The binder covers a surface of the ribonuclease P protein component of *Bordetella petrii* where a helix, neighbouring strands and loops present nonpolar side chains among lysines and arginines.

Target sequence: MPRATLPPEARLHRPSEFAAALKGRRLARGAFFILSAAPSSPPPGQAAQARLGMVIAKRYAAHASTRNALKRVIREAFRHCRLELPPQDYVLRLHSKPAPATLTSLKRLARAEVDAHFARVRP

Starting minibinder, 65 residues: MRRFSLSDLEEVLRRNGITDWGEYIDIDDDGNLILFYDDRMKRILKREYGVDDDEFEEVDRFELE

Computed backbone of the complex, before any changes:
């Protein structure tokens, strides 16, 4: 069961927002994820803030439980630091099939990587 | 292989209630935007664009433009 998630204003929703962030500046690359960003594109009436999109394709993570676990790891990490990030549209993209043998080890290693990625972006 | 206009696809998916784009969109090593599909996306593409089963069997992804 998912826990409390990011507020809607801190998430990317539109395909065009995902596309822009995917084509944007690559900020970090690790064993699991590439972090990239595009300039903030908030909806009318909404202040610019760090927003997150996640790209976790089925071809790299066939099981829904794996994809949901990775999404939770990423959301938790982002929620912790998002107010300190530059106000951009961020995407974390799973770029290869994860090697770890267990879901527990995958979650631990993925969390460490995501934390490191966001730490590199913080002022 | 089929290519879908990103702007047209955005309209199609919005009216079909798709909100979690991250399971459907990716980028390849050449920088091309690509569309993946599950059973739900497949039904949408069949209905809205006339994609047939032969096309789905030929490729595991489509390109966005």
């Amino acid at each position: 069961m998912p826990r409390a998630t990011l507020p809607p204003e801190a998430r990317l929703h539109r395909p065009s927002e995902f596309a822009a962030a995917l084509k944007g500046r690559r900020l970090a690359r690790g064993a699991f994820f590439i972090l990239s960003a595009a300039p903030s594109s908030p909806p009318p009436g909404q202040a610019a803030q760090a927003r997150l999109g996640m790209v976790i394709a089925k071809r790299y993570a066939a099981h829904a439980s794996t994809r949901n676990a990775l999404k939770r790891v990423i959301r938790e990490a982002f929620r912790h630091c998002r107010l300190e990030l530059p106000p951009q549209d961020y995407v974390l993209r799973l770029h290869s099939k994860p090697a770890p043998a267990t879901l527990t080890s995958l979650k631990r290693l993925a969390r460490a990587e995501v934390d490191a990625h966001f730490a590199r972006v913080r002022p | 292989m089929r290519r879908f206009s990103l702007s047209d696809l955005e309209e199609v998916l919005r009216r079909n209630g798709i909100t979690d784009w991250g399971e459907y969109i990716d980028i390849d090593d050449d920088g091309n935007l690509i569309l993946f599909y599950d059973d739900r996306m497949k039904r949408i593409l069949k209905r809205e664009y006339g994609v047939d089963d032969d096309e789905f069997e030929e490729v595991d992804r489509f390109e966005l433009e």

All structures and effects on binding described here are computed, not measured. Each round mutates the working design, the best binder so far.

## Round 1: positions 23 and 26

The binder with p.Glu23Asp and p.Asp26Glu is expected to bind less avidly than the starting design. Originally, binder Glu23 pairs with target Arg67 and Lys71, and binder Asp26 with target Arg93. Both charges survive, so side-chain reach may matter, but the variant cannot be placed reliably.

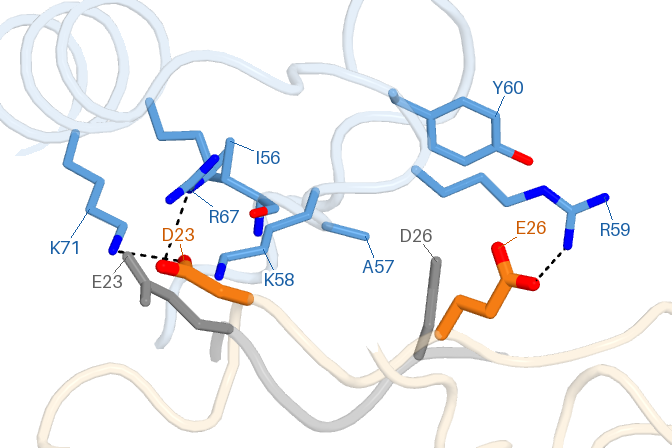
Mutations p.Glu23Asp and p.Asp26Glu (old side chains gray, new orange) with target residues in blue, including Arg59, Arg67 and Lys71. Dashes in these pictures mark polar contacts in a single prediction; the text follows the consensus of the predictions, so the two can differ.

## Round 2: positions 23 and 61

For p.Glu23Arg with p.Arg61Asp, the predicted verdict is a severely impaired binder. No dependable complex emerges. Arginine at position 23 would face the positive target residues Arg67 and Lys71, perhaps outweighing any relief of repulsion between binder Arg61 and target Arg59.

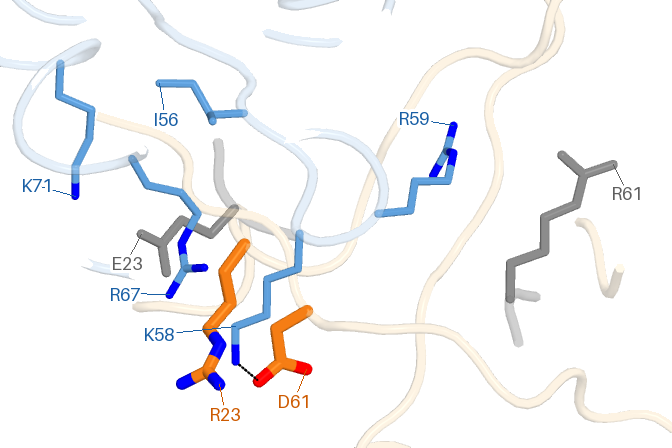
Mutations p.Glu23Arg and p.Arg61Asp with target Arg59, Arg67 and Lys71.

## Round 3: positions 22 and 38

Once p.Gly22Val and p.Asp38Gln are introduced, the modelled interaction weakens sharply. Its geometry is uncertain, but valine may distort the loop where binder Gly22 hydrogen-bonds to target Ile56, and neutral glutamine cannot keep the salt bridge to target Lys58.

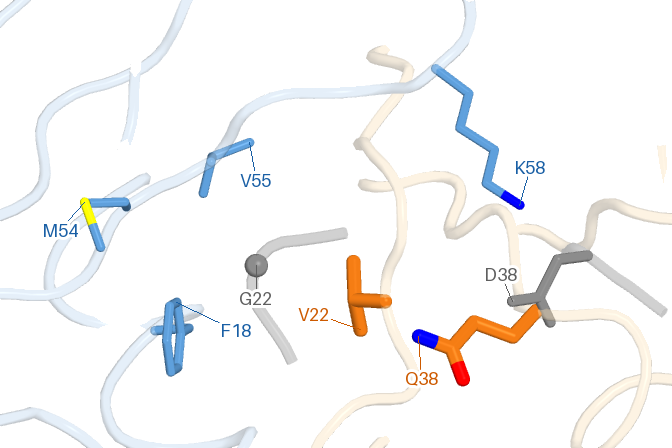
Mutations p.Gly22Val and p.Asp38Gln, overlaid on the earlier pose, with target Phe18 and Lys58.

## Round 4: positions 21 and 23

With p.Trp21Ala and p.Glu23Asp, the binder is predicted to bind far more avidly, and it becomes the working design. Alanine still contacts target Pro15 and Phe18, while aspartate keeps the bridge to target Lys71 but not Arg67. Binder Leu6 and Ile25 gain contact with target Ala19, and binder Leu9 with target Pro15, although the bonds to target Ile56 and Lys58 disappear. Shedding bulk may let the binder settle closer, but neither mutation is tested alone.

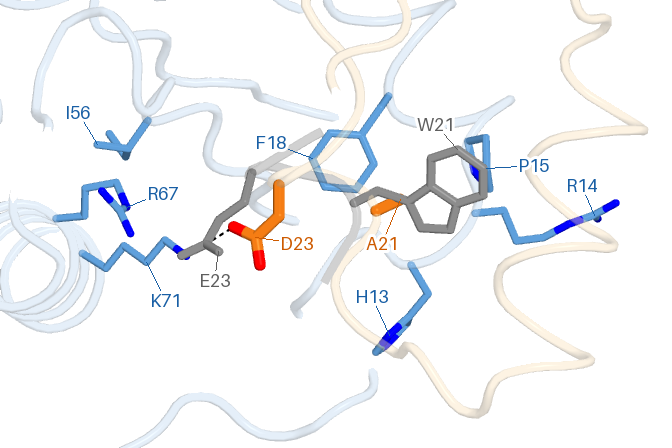
Mutations p.Trp21Ala and p.Glu23Asp with target Pro15, Phe18 and Lys71.

## Round 5: positions 22 and 36

Combining p.Gly22Lys and p.Phe36Met gives a much poorer predicted binder. Lysine rests against target Phe18, which glycine only grazed, but methionine largely loses the ring's contact with target Arg59. Binder Leu9 and Leu13 leave target Pro15, and new hydrogen bonds to target Ser16 apparently fail to compensate.

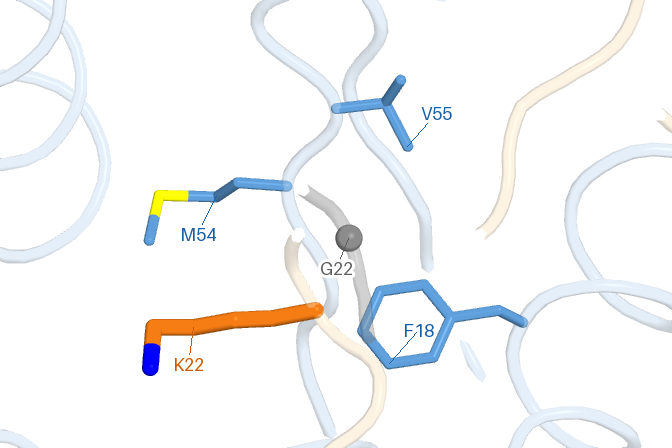
Mutation p.Gly22Lys with target Phe18, Met54 and Val55.

## Round 6: positions 23 and 27

After p.Asp23Glu and p.Ile27Val, the computed interaction weakens. The bridge to target Lys71 persists, while valine retains target Leu22 and Arg93 but no longer reaches Lys23, suggesting that isoleucine's extra carbon provides useful packing.

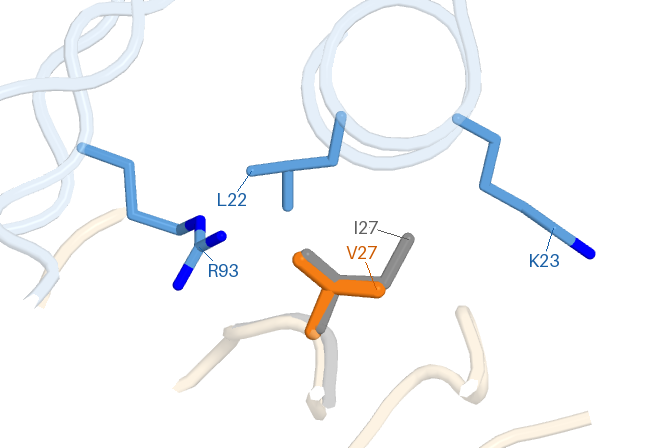
Mutation p.Ile27Val with target Leu22, Lys23 and Arg93.

## Round 7: positions 22 and 27

The binder carrying p.Gly22Trp and p.Ile27Trp is expected to bind far less avidly. Its placement is unresolved. Large indole rings could crowd both the glycine loop and the site isoleucine occupies against target Leu22, Lys23 and Arg93.

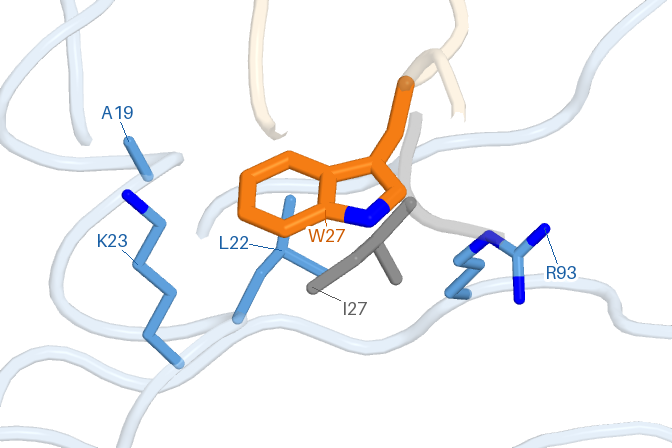
Mutation p.Ile27Trp with target Leu22, Lys23 and Arg93.

## Round 8: positions 19 and 33

For p.Thr19Asn with p.Leu33Trp, the prediction is an impaired binder. The new residues hydrogen-bond to target His13 and Ala19, respectively. However, position 33 loses target Leu22, and binder Ile25 shifts from target Phe18 and Ala19 to Pro15. The lost packing may outweigh the added bonds.

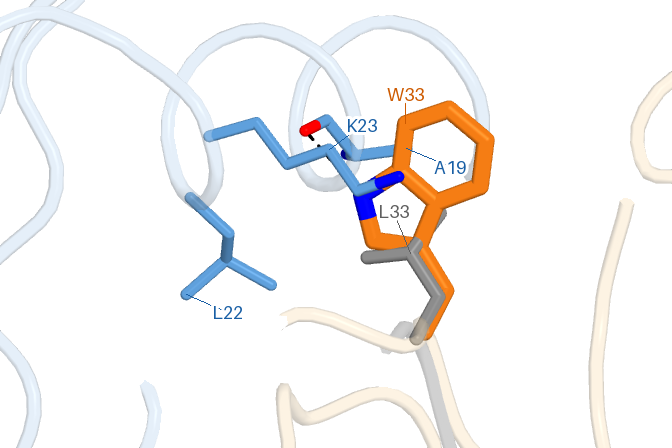
Mutation p.Leu33Trp with target Ala19, Leu22 and Lys23.

## Round 9: positions 37 and 52

Once p.Tyr37Trp and p.Asp52Thr are introduced, the predicted interaction strengthens, and both join the working design. Neither position touches the target consistently, before or after. Binder Phe36 moves from target Arg59 to Ala57, hinting at an indirect effect, but the contacts do not explain the gain.

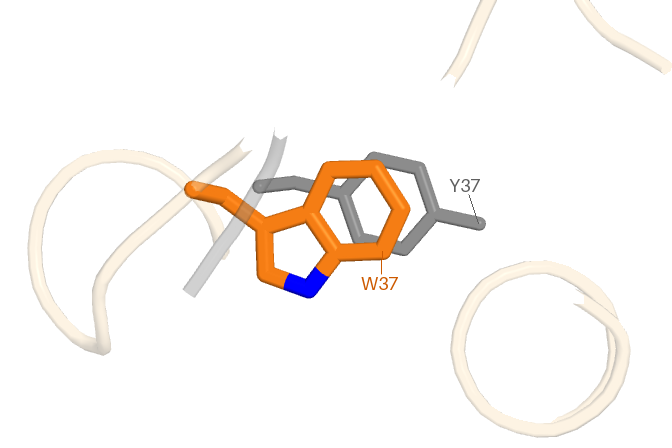
Mutation p.Tyr37Trp, with no target residue close enough to draw.

## Round 10: positions 20 and 26

With p.Asp20Arg and p.Asp26Ala, binding is expected to be far less avid. No trustworthy arrangement is found. Alanine cannot sustain the bridges from binder Asp26 to target Arg59 and Arg93, and arginine adds positive charge near an already basic surface.

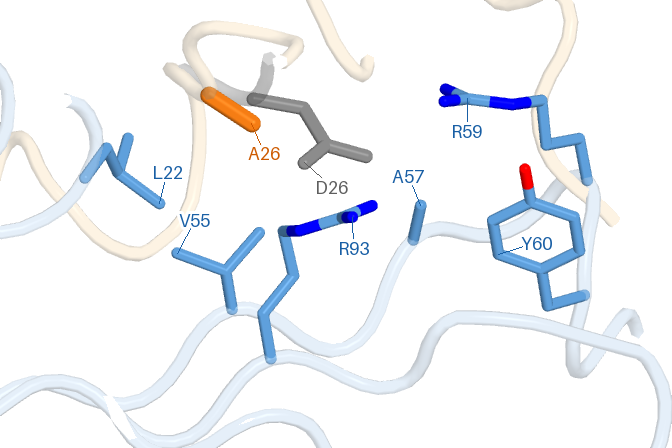
Mutation p.Asp26Ala, overlaid on the earlier pose, with target Val55, Arg59 and Arg93.

## Round 11: positions 8 and 49

The p.Asp8Glu and p.Tyr49Phe variant is computed to be a roughly equivalent binder and is not retained. Both conservative mutations lie outside the interface, although binder Ile25 trades target Phe18 and Ala19 for Pro15. That shift, also seen in round 8, therefore seems tolerable.

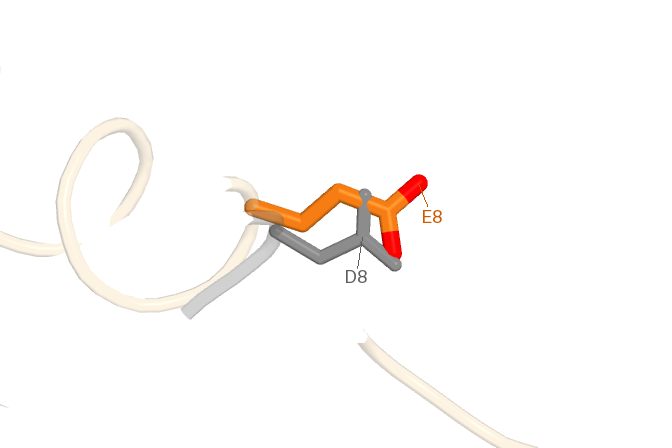
Mutation p.Asp8Glu, with no target residue in range.

## Round 12: positions 54 and 58

After p.Asp54Glu and p.Glu58Arg, the modelled interaction persists essentially unaltered, and the working design stands. These positions in the binder's third helix make no lasting target contact, which probably explains why even a charge reversal is tolerated.

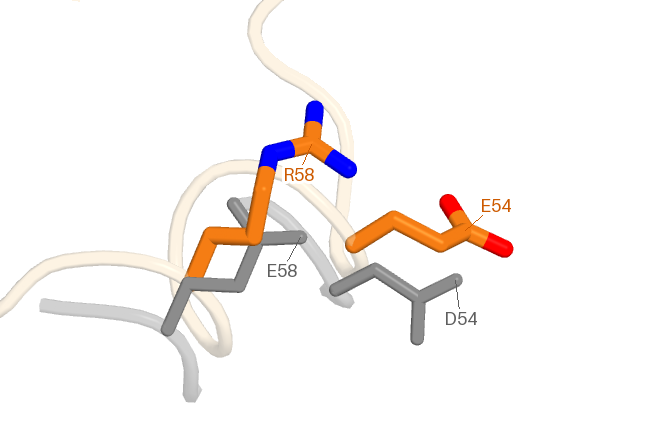
Mutations p.Asp54Glu and p.Glu58Arg, with no target residue nearby.

## Round 13: positions 10 and 60

The binder with p.Glu10Phe and p.Asp60Tyr is predicted to bind much less avidly. It cannot be positioned with confidence. Binder Asp60 has no regular target partner, so losing the bridge from binder Glu10 to target Arg14 is the likelier cause.

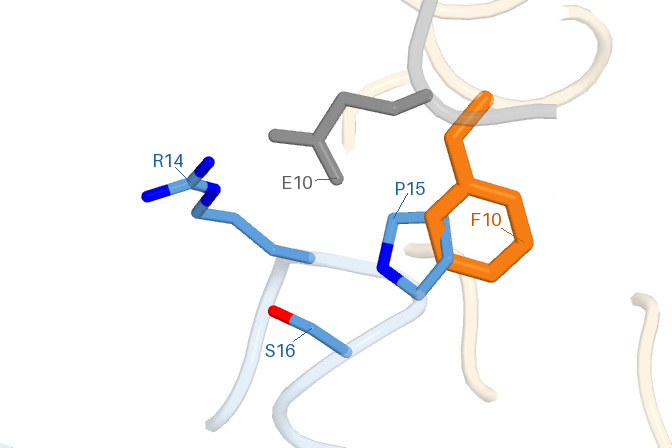
Mutation p.Glu10Phe, overlaid on the earlier pose, with target Arg14 and Pro15.

## Round 14: positions 6 and 22

For p.Leu6Ile with p.Gly22Val, the computed verdict is a greatly impaired binder. Although the complex is uncertain, branching near the backbone could disturb binder position 6 against target Pro15 and Ala19, or strain a loop that relies on glycine's flexibility.

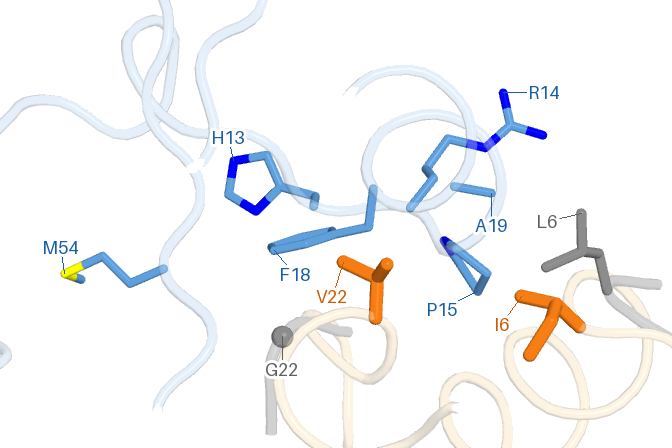
Mutations p.Leu6Ile and p.Gly22Val, overlaid on the earlier pose, with target Pro15, Phe18 and Ala19.

## Round 15: positions 25 and 27

Once p.Ile25Tyr and p.Ile27Tyr are introduced, the predicted interaction weakens greatly. The isoleucines cover target Phe18, Ala19 and Leu22, where larger, more polar rings may fit poorly, though no reliable model confirms this.

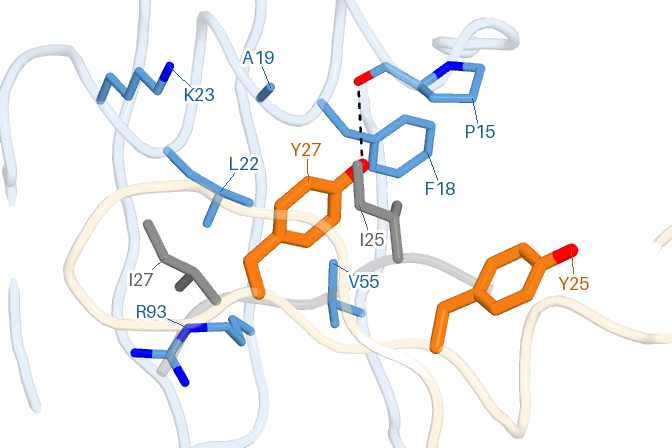
Mutations p.Ile25Tyr and p.Ile27Tyr with target Phe18, Ala19 and Leu22.

## Round 16: positions 22 and 33

With p.Gly22Ser and p.Leu33Phe, the binder is expected to bind far less avidly. Serine contacts target Phe18, and phenylalanine keeps leucine's partners. Yet binder Leu6, Leu9 and Ile25 lose target Ala19, Pro15 and Phe18, respectively, suggesting that added bulk unseats other packing.

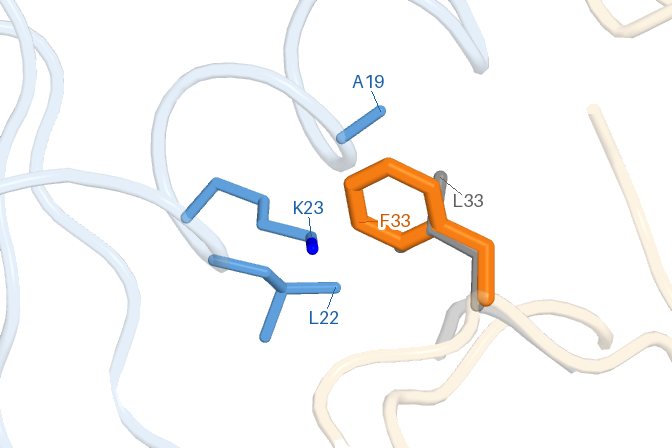
Mutation p.Leu33Phe with target Ala19, Leu22 and Lys23.

## Round 17: positions 8 and 21

Pairing p.Asp8Glu with p.Ala21His yields a severely impaired binder in the prediction. Since p.Asp8Glu appears harmless in round 11, histidine is the probable cause. It still hydrogen-bonds to target His13, but alanine's backbone-to-backbone bond with that residue is lost, as is the bond from binder Thr19.

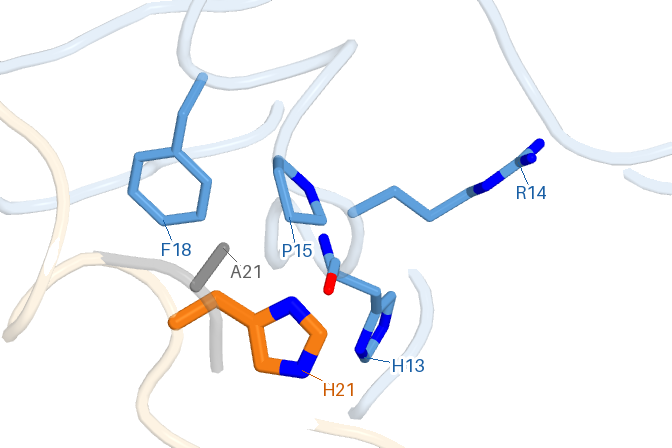
Mutation p.Ala21His with target His13, Pro15 and Phe18.

## Round 18: positions 23 and 33

After p.Asp23Glu and p.Leu33Val, the computed interaction weakens drastically, leaving no credible binding geometry. Glutamate can bridge to target Lys71, as in round 6, so valine may be falling short of target Ala19, Leu22 and Lys23, although both mutations could contribute.

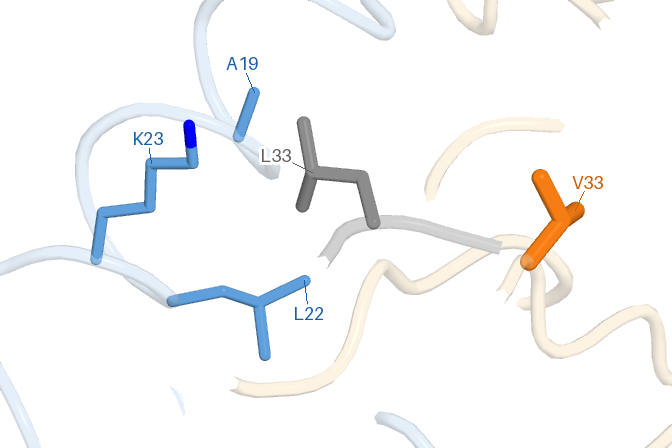
Mutation p.Leu33Val, overlaid on the earlier pose, with target Ala19, Leu22 and Lys23.

## Round 19: positions 10 and 26

The binder with p.Glu10Asp and p.Asp26Met is predicted to bind far less avidly. Its orientation is doubtful. The shorter acid may miss target Arg14, and methionine cannot replace the charge pairing with target Arg59 and Arg93.

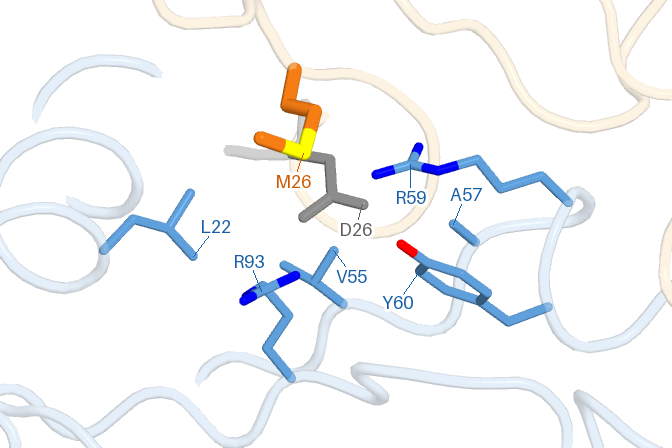
Mutation p.Asp26Met, overlaid on the earlier pose, with target Val55, Arg59 and Arg93.

## The resulting design

The best design carries p.Trp21Ala, p.Glu23Asp, p.Tyr37Trp and p.Asp52Thr. It is predicted to bind far better than the starting design, through a confidently modelled interface.

Final sequence: MRRFSLSDLEEVLRRNGITDAGDYIDIDDDGNLILFWDDRMKRILKREYGVTDDEFEEVDRFELE

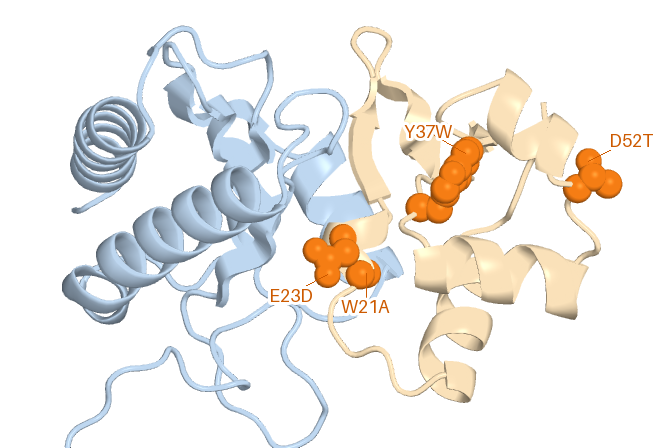
The final complex, with the target pale blue, the binder pale orange and the mutated side chains as orange spheres.

The predictions favour an aliphatic core on the target helix. Binder Leu6, Leu9 and Leu13 gather around target Pro15, while binder Ile25, Ile27 and Leu33 cover target Phe18, Ala19, Leu22 and Lys23. Acids flank this core: binder Glu10 meets target Arg14, binder Asp23 meets target Lys71, and binder Asp26 meets target Arg59 and Arg93. The binder's loop fares best with small residues, Gly22 and Ala21, the latter bonding to the backbone of target His13. Binder Trp37 and Thr52 are favoured together for unclear reasons.

Because all mutations come in pairs, single-position preferences remain inferences. Within that limit, the predictions argue against enlarging binder residues 21 or 22, placing aromatics at 25, 27 or 33, shortening 27 or 33 to valine, and removing or reversing the negative charges at 10, 23 and 26.